# A helical minibinder against Prevotellaceae ClpS

Target, the ATP-dependent Clp protease adapter protein ClpS from Prevotellaceae: MAQGQTAVKERQDLEIKKPKRYQVLLHNDDVTPMEFVVDILYTCFFKAAEESNAIMLKAHREGKASVGIYSYDVAKSKVEKARRKIDKAKYPLEFTIEPV

Starting design, an 85-residue minibinder: GPSPARRARRRHRARRRMLAMVRRFAGSLEGLPKARQRSFLEFAVRFLEFEIRQIAASPDGDSPGAREDIAEARRQIEELRRRLQ

A model of the two together, with the target as the first chain:
């Protein structure tokens, strides 16, 4: 989801540039075992049990939940690591990256 | 360094916050379609069953705090199942 690609964004050339931040979103999934989701959140995103539980609950109630906010390269690296583990286990679990 | 008792208290506090979150989310379903409400209630039961297994398997699983956490999770499961009837 792009942040400001309108004419208003062109005028922002006069402002001090701000670092771009990206959020990683966990999407709701009724198939993947919760034990696996917790493992991914811990090993790839370094979320302890309490935060992992909150993320899973929000994802189910709202369809998706933010896992964290990172620079693009860090978000990409973490999501790629997660995708390798998910693909190996053959689960449909999905993470996406969106600008904040 | 952190003692076993301090780690157990920290885990207990975290579990109480999680259990409160489940109650809050389950209490905020009004306005959603009934199918969506049922879907969340079914998920919440599975989630709490998973949490009970995790608490029981934890290093502090036999502590008084962990036993309280399991009992509260079981109470929530019972309440959720009544809503699903």
């Amino acid at each position: 989801m792009a942040q400001g690609q309108t004419a208003v964004k062109e005028r922002q050339d006069l402002e001090i540039k701000k670092p771009k931040r990206y959020q990683v979103l966990l999407h709701n999934d009724d198939v993947t075992p919760m034990e696996f989701v917790v493992d991914i959140l811990y090993t790839c995103f370094f979320k302890a049990a309490e935060e992992s539980n909150a993320i899973m609950l929000k994802a189910h109630r709202e369809g998706k939940a933010s896992v964290g906010i990172y620079s693009y390269d860090v978000a990409k690296s973490k999501v790629e690591k997660a995708r390798r583990k998910i693909d190996k286990a053959k689960y449909p679990l999905e993470f996406t990256i969106e600008p904040v | 360094g952190p003692s076993p008792a301090r780690r157990a208290r920290r885990r207990h506090r975290a579990r109480r916050r999680m259990l409160a979150m489940v109650r809050r989310f389950a209490g905020s379903l009004e306005g959603l379609p009934k199918a969506r409400q049922r879907s969340f209630l079914e998920f919440a039961v599975r989630f709490l069953e998973f949490e009970i297994r995790q608490i029981a398997a934890s290093p502090d699983g036999d502590s008084p705090g962990a036993r309280e956490d399991i009992a509260e999770a079981r109470r929530q499961i019972e309440e959720l199942r009544r809503r699903l009837q």

The site on ClpS is mostly helical. Target M34, V38, A54 and L57 offer a hydrophobic surface, accompanied by polar N53 and H60, acidic E35 and E50, and basic R61.

The binder meets it with two helices. From helix 1, A14, M18, M21, V22 and F25 lie against the target, while R17 forms a salt bridge with target E50. Helix 2 supplies a row of phenylalanines, F40, F43, F47 and F50, along with a hydrogen bond from E51 to target N53 and a salt bridge from R53 to target E35.

All structures and binding effects described here come from computation, not from measurement. Each mutant is compared with the reference, the best design up to that point, which is initially the starting design. Swaps always name binder residues.

## The contact faces of both helices

F50M is predicted to be tolerated, with essentially no change in binding. On helix 2, phenylalanine rests against target M34, E35 and V38. Methionine keeps M34 and E35 but not V38, and some helix 1 contacts slip too. A flexible hydrophobic chain can apparently stand in for the ring, but it brings no gain and is not kept.

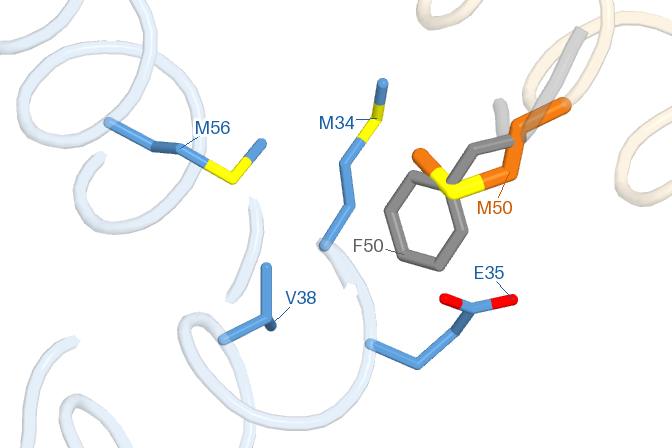
F50M beside target M34, E35, V38 and M56, with the old side chain in gray, the new one in orange and target residues in blue. Only one of the repeated predictions is pictured each time, with dashes for its possible hydrogen bonds; the discussion ignores those that don't recur across predictions.

R46W/E51S is predicted to bind far more weakly. In the reference, binder R46 grazes target D30 and M34, and binder E51 hydrogen-bonds to target N53. The mutant has no reliable placement on the target. Tryptophan removes a positive charge near an aspartate and serine may be too short to reach N53, but the two effects cannot be separated.

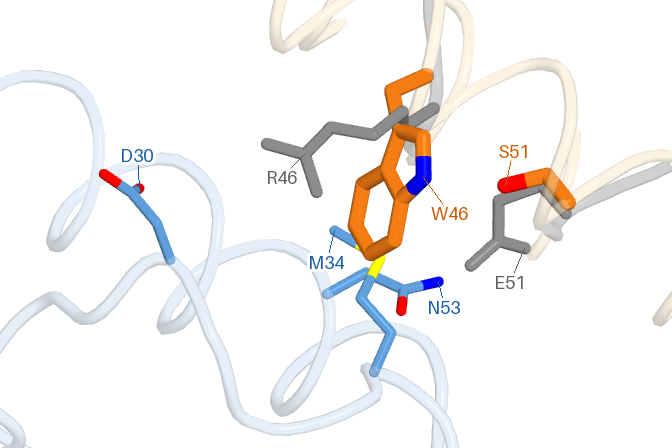
R46W/E51S with target D30, M34 and N53.

With F25R/S39M, predicted affinity falls sharply. Binder F25, on helix 1, lies across target L57, K58 and R61, whereas S39, on helix 2, only brushes target H60. Again the binding geometry is uncertain. An arginine facing lysine and arginine could be repelled, although the methionine may also contribute.

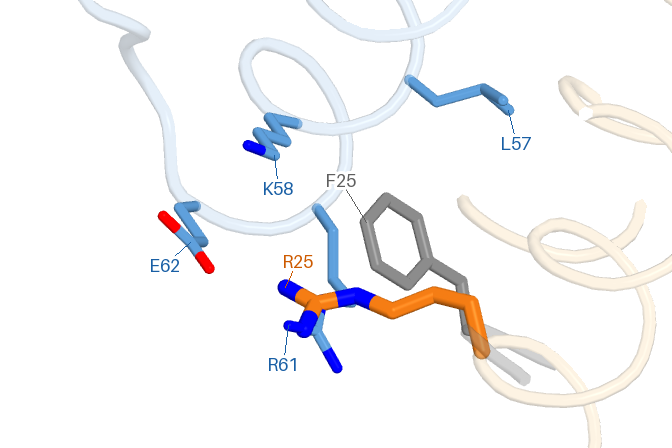
F25R, laid onto the earlier design's pose, with target L57, K58, R61 and E62.

For L32M/A44L, the predicted effect is positive. Neither binder L32, in the loop between the helices, nor A44, on helix 2, has a steady target contact. Their replacements just reach the target, M32 at R61 and L44 at L57. Binder F50 adds a contact with target M56, while the R17 salt bridge, the contact of M21 with target A54 and the hydrogen bond from binder S28 to target R61 disappear.

The new side chains may fill space at the edge of the interface, but such light contacts do not clearly explain the gain. Both swaps enter the reference.

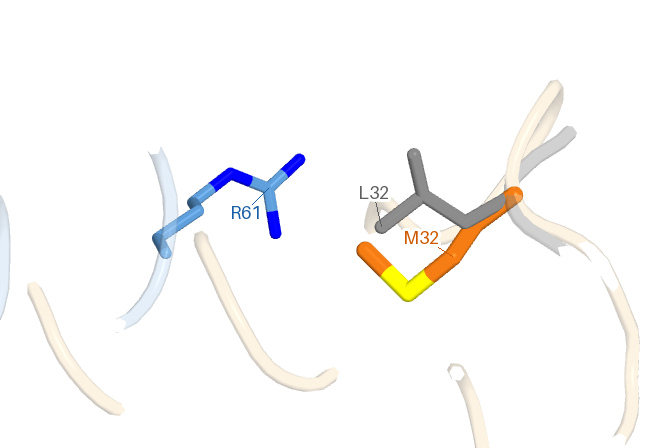
L32M near target R61.

F25S/F50L is predicted to be strongly damaging. Serine barely reaches target L57 and R61, which the ring at binder position 25 covered. Leucine at position 50 retains target M34 and E35 but gives up V38 and M56. Both swaps shrink a side chain without adding a polar bond, so lost packing is a plausible cause, though its division between them is unknown.

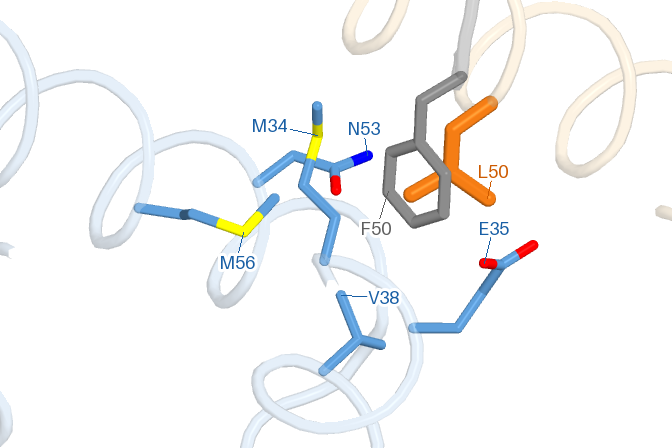
F50L with target M34, E35, V38, N53 and M56.

Predicted affinity is much lower for R46W/F50M. The binder adopts a different pose, in which both new side chains lie against target R61, having left the region around target M34. F50M alone was tolerated in the starting design, and both mutants carrying R46W fare badly. That casts suspicion on the tryptophan, although it is never tested alone.

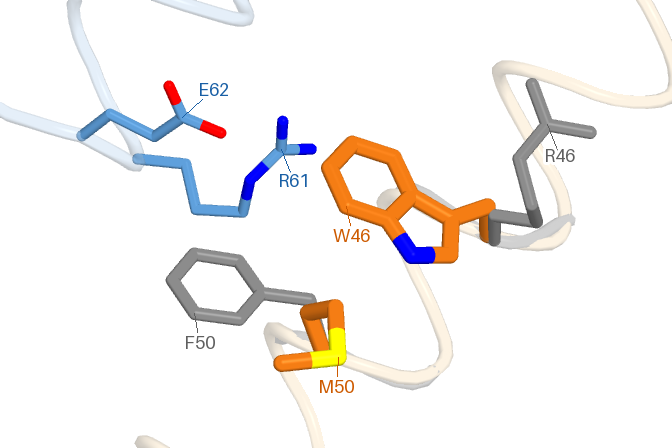
R46W/F50M with target R61 and E62, the old binder laid onto the new pose.

## Around target L57, H60 and R61

V22R has a large negative predicted effect. The valine on binder helix 1 sits against target L57, and with arginine there no dependable complex emerges. A long, charged side chain probably cannot be accommodated where a compact hydrophobic one meets a leucine.

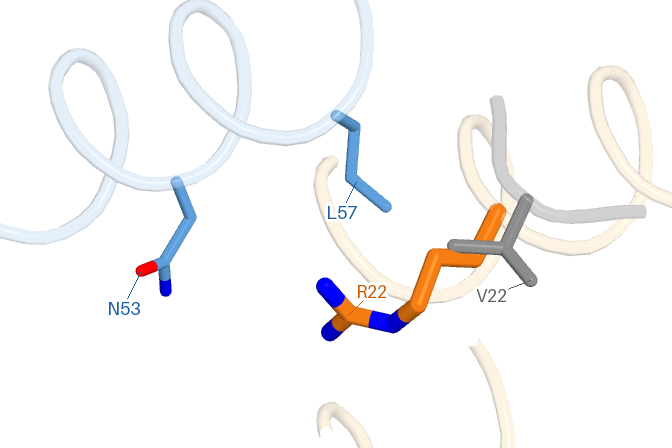
V22R beside target N53 and L57.

F40Y is predicted to bind much more weakly. Binder F40 nestles against target H60 and R61, but the tyrosine ends up at target V38 in a different pose. The only chemical difference is a hydroxyl, which suggests that the original position lacks either room or a hydrogen-bond partner for it.

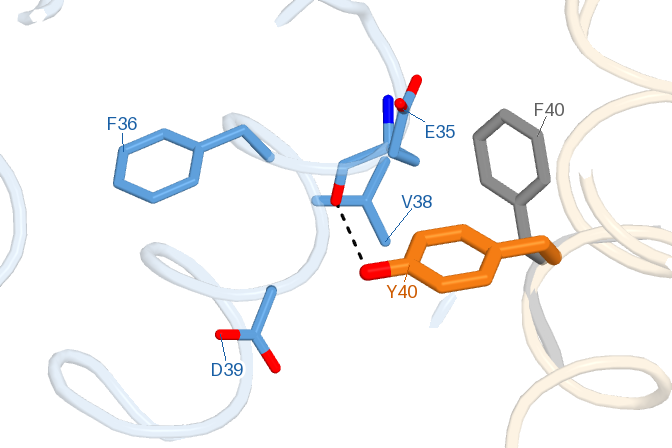
F40Y with target E35, F36, V38 and D39, the old binder laid onto the new pose.

Predicted affinity falls with F47Y/E51M. Tyrosine keeps the contacts of binder F47 with target M34, N53 and L57, reaches M56 and hydrogen-bonds to N53. Methionine at binder position 51 loses the glutamate's bond to N53 and finds no steady partner. Helix 1 gains contacts with target E50 and A54, while its M21 leaves target L57. Either swap could be responsible, and added contacts evidently do not guarantee a better design.

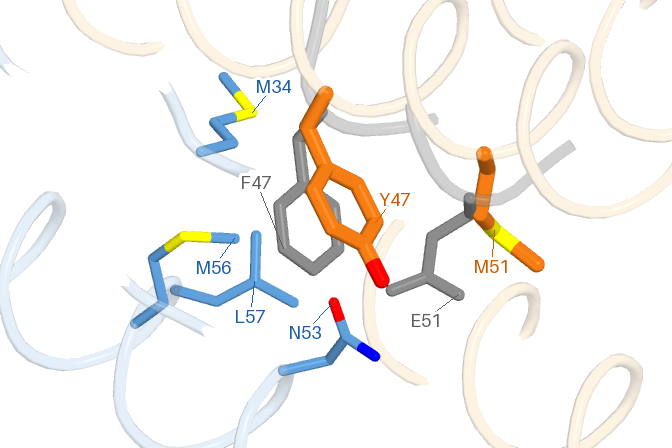
F47Y/E51M with target M34, N53, M56 and L57.

F43S is predicted to be severely damaging. In the reference, this binder ring spans target M34 and H60. The mutant docks differently, with the serine beside target E50. Serine cannot cover the same surface, so the ring probably helps hold the binder in its original orientation.

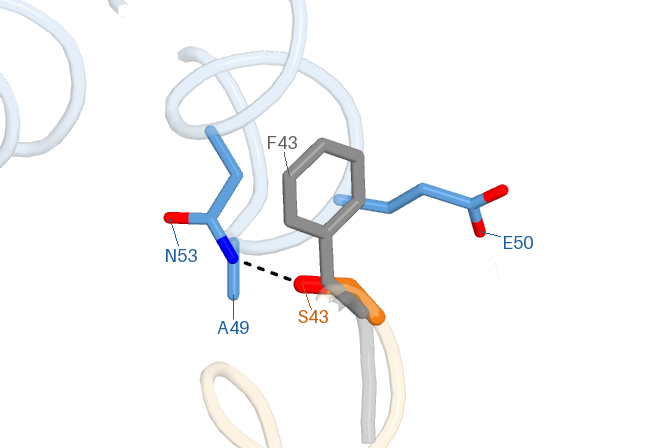
F43S with target A49, E50 and N53, the old binder laid onto the new pose.

F25E is predicted to be advantageous. Phenylalanine lay against target L57, K58 and R61. Glutamate still touches L57 and now engages R61 through both a salt bridge and a hydrogen bond involving the backbone. Binder R36 also bonds to the backbone of target R61, binder L44 settles against target L57, and the R17 salt bridge returns, although the contacts of binder A14 with target E50 and binder F50 with target M56 are lost.

Charge complementarity is the likely explanation: this corner of the target is basic, and an acid offers something that the arginine and serine in earlier mutants could not. F25E joins the reference.

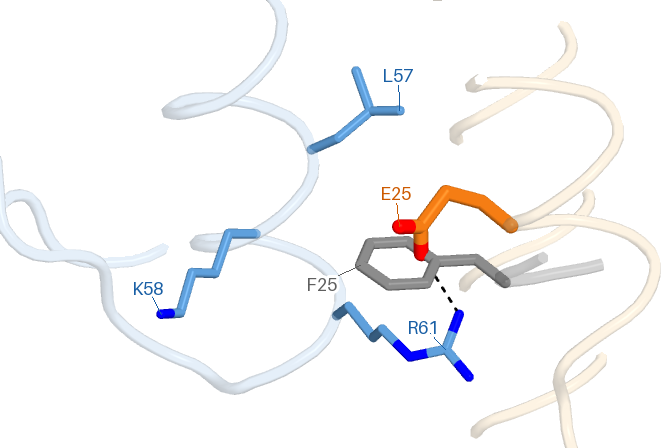
F25E with target L57, K58 and R61.

## Helix 2 across target M34, E35 and N53

For F43Y/F50K, predicted affinity is far lower. Tyrosine preserves the contacts that binder F43 now makes with target M34, L57 and H60. Lysine at position 50 stays beside target M34 and E35 but loses V38, and forms no salt bridge with E35. Binder E25 also leaves target L57, and a salt bridge from binder R46 to target D30 breaks. Placing a charge on a partly hydrophobic patch may be costly, though this pair alone cannot establish that.

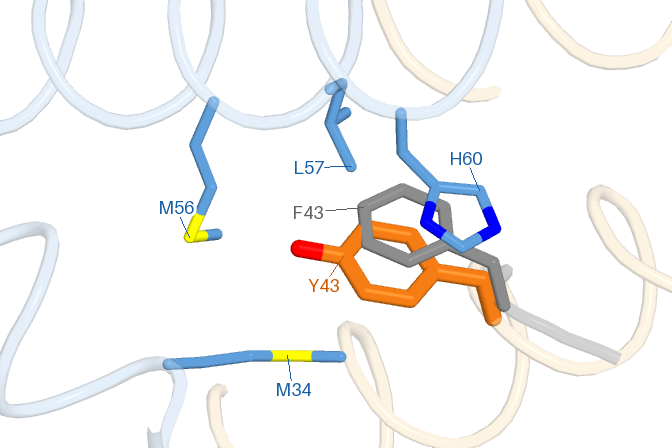
F43Y with target M34, M56, L57 and H60.

Predicted affinity also falls steeply with F50E. The ring's packing against target M34, E35 and V38 gives way to a carboxylate close to the like-charged E35. Binder E25 and L44 lose target L57, and the R46 salt bridge breaks. Repulsion and lost hydrophobic contact probably act together. The kind of swap that helps beside an arginine is a liability beside a glutamate.

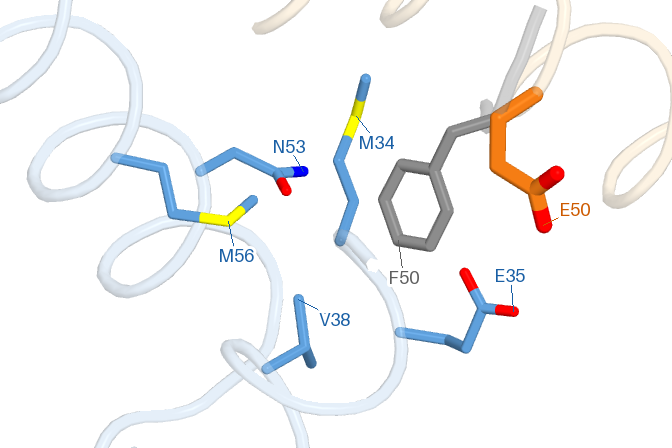
F50E with target M34, E35, V38, N53 and M56.

E51N is predicted to bind more tightly. Asparagine hydrogen-bonds to target N53, just as glutamate did. On helix 1, binder A14 and M18 regain target E50 and N53 respectively, while binder F40 loses target H60. A shorter, neutral amide may keep the bond at a lower cost of shedding water, and it removes a negative charge from the neighbourhood of target E50. The swap is carried into the reference.

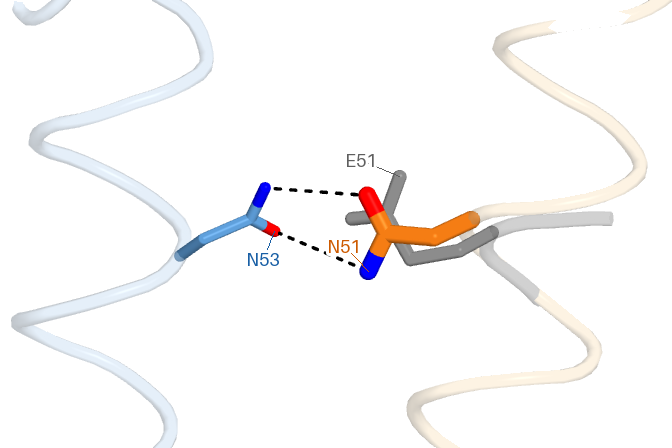
E51N beside target N53.

F43Y on its own is predicted to be tolerated, leaving binding about the same. Tyrosine holds target M34 and H60, though it loses the phenylalanine's contact with L57. This points to lysine as the main problem in F43Y/F50K, with the caveat that the reference has since changed. Binder position 43 seems to accept a hydroxyl where position 40 does not, but the reference keeps phenylalanine.

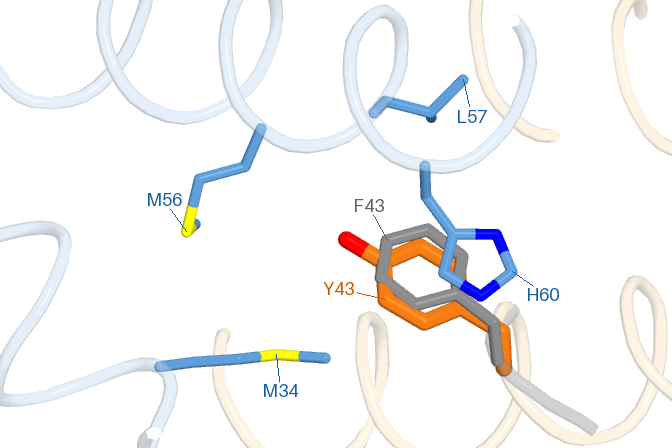
F43Y with target M34, M56, L57 and H60.

The predicted effect of F43M is strongly negative. Methionine touches target M34, L57 and H60, as phenylalanine does. Elsewhere, binder F40 regains target H60 and binder E25 loses target L57. These changes hardly explain so large a drop. Taken with the serine and tyrosine mutants, the result suggests that position 43 needs a flat, rigid ring, and that hydrophobicity alone is insufficient.

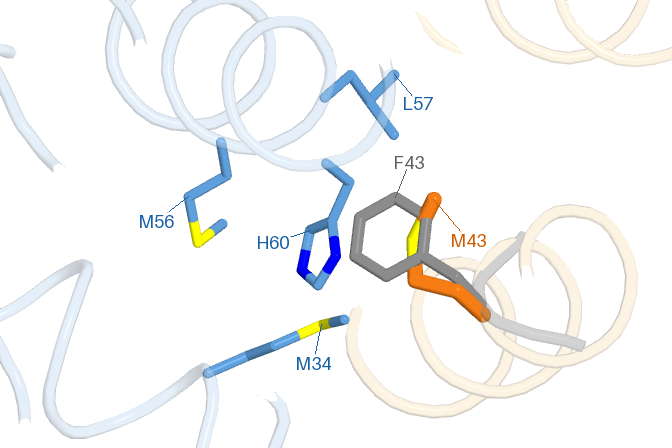
F43M with target M34, M56, L57 and H60.

R36K/N51D is predicted to bind far more weakly. Lysine at binder position 36 loses the arginine's hydrogen bond to the backbone of target R61. Aspartate at position 51 only skims target N53, without the asparagine's bond, and binder E25 slips off target L57. Both swaps look conservative, yet lysine has less reach than arginine and aspartate lacks the amide's hydrogen-bond donor. Either loss, or both, could underlie the result.

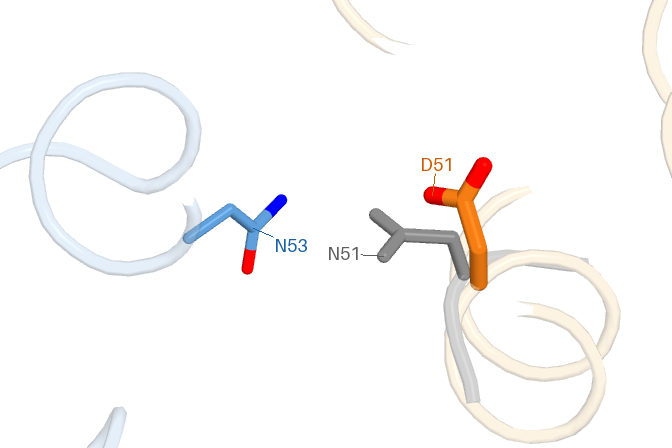
N51D beside target N53.

## The whole interface

The best design carries F25E/L32M/A44L/E51N. It is predicted to bind far more tightly than the starting design, and its interface is modelled with confidence.

Final sequence: GPSPARRARRRHRARRRMLAMVRREAGSLEGMPKARQRSFLEFLVRFLEFNIRQIAASPDGDSPGAREDIAEARRQIEELRRRLQ

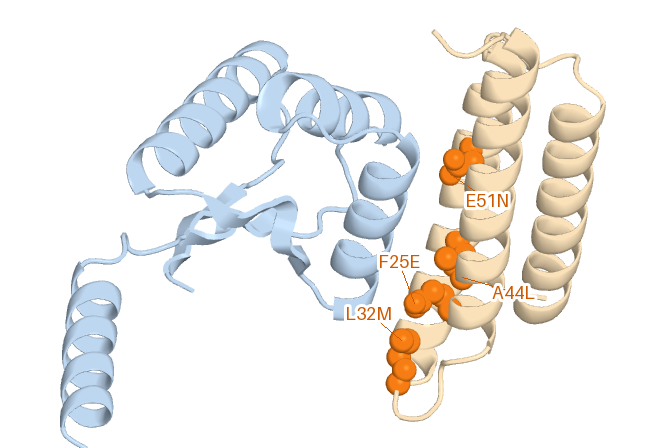
The final complex, with the target in pale blue, the binder in pale orange and side chains that differ from the start as orange spheres.

The predictions favor a hydrophobic centre over target M34, V38 and L57, supplied by binder F43, F47 and F50 with help from M21. Position 43 appears to need an aromatic ring, either phenylalanine or tyrosine. Position 50 suits phenylalanine, and accepts methionine at least in the starting design. Position 40 prefers phenylalanine to tyrosine, and position 22 prefers valine to arginine. M32 and L44 are favored as a pair.

Around that centre, the predictions favor polar groups matched to their partners. Target R61 is well served by an acid at binder position 25, with backbone hydrogen bonds involving binder S28 and R36. Target N53 is best met by a neutral amide at position 51. Binder R17 and R53 pair with target E50 and E35, although neither arginine is varied.

The swaps to avoid, on these predictions, are a charge at binder position 22 or 50, a hydroxyl on the ring at 40, and a non-aromatic residue at 43. Tryptophan at 46, arginine or serine at 25, and swaps that break the hydrogen bonds from 36 and 51 are also suspect, though that evidence comes only from double mutants.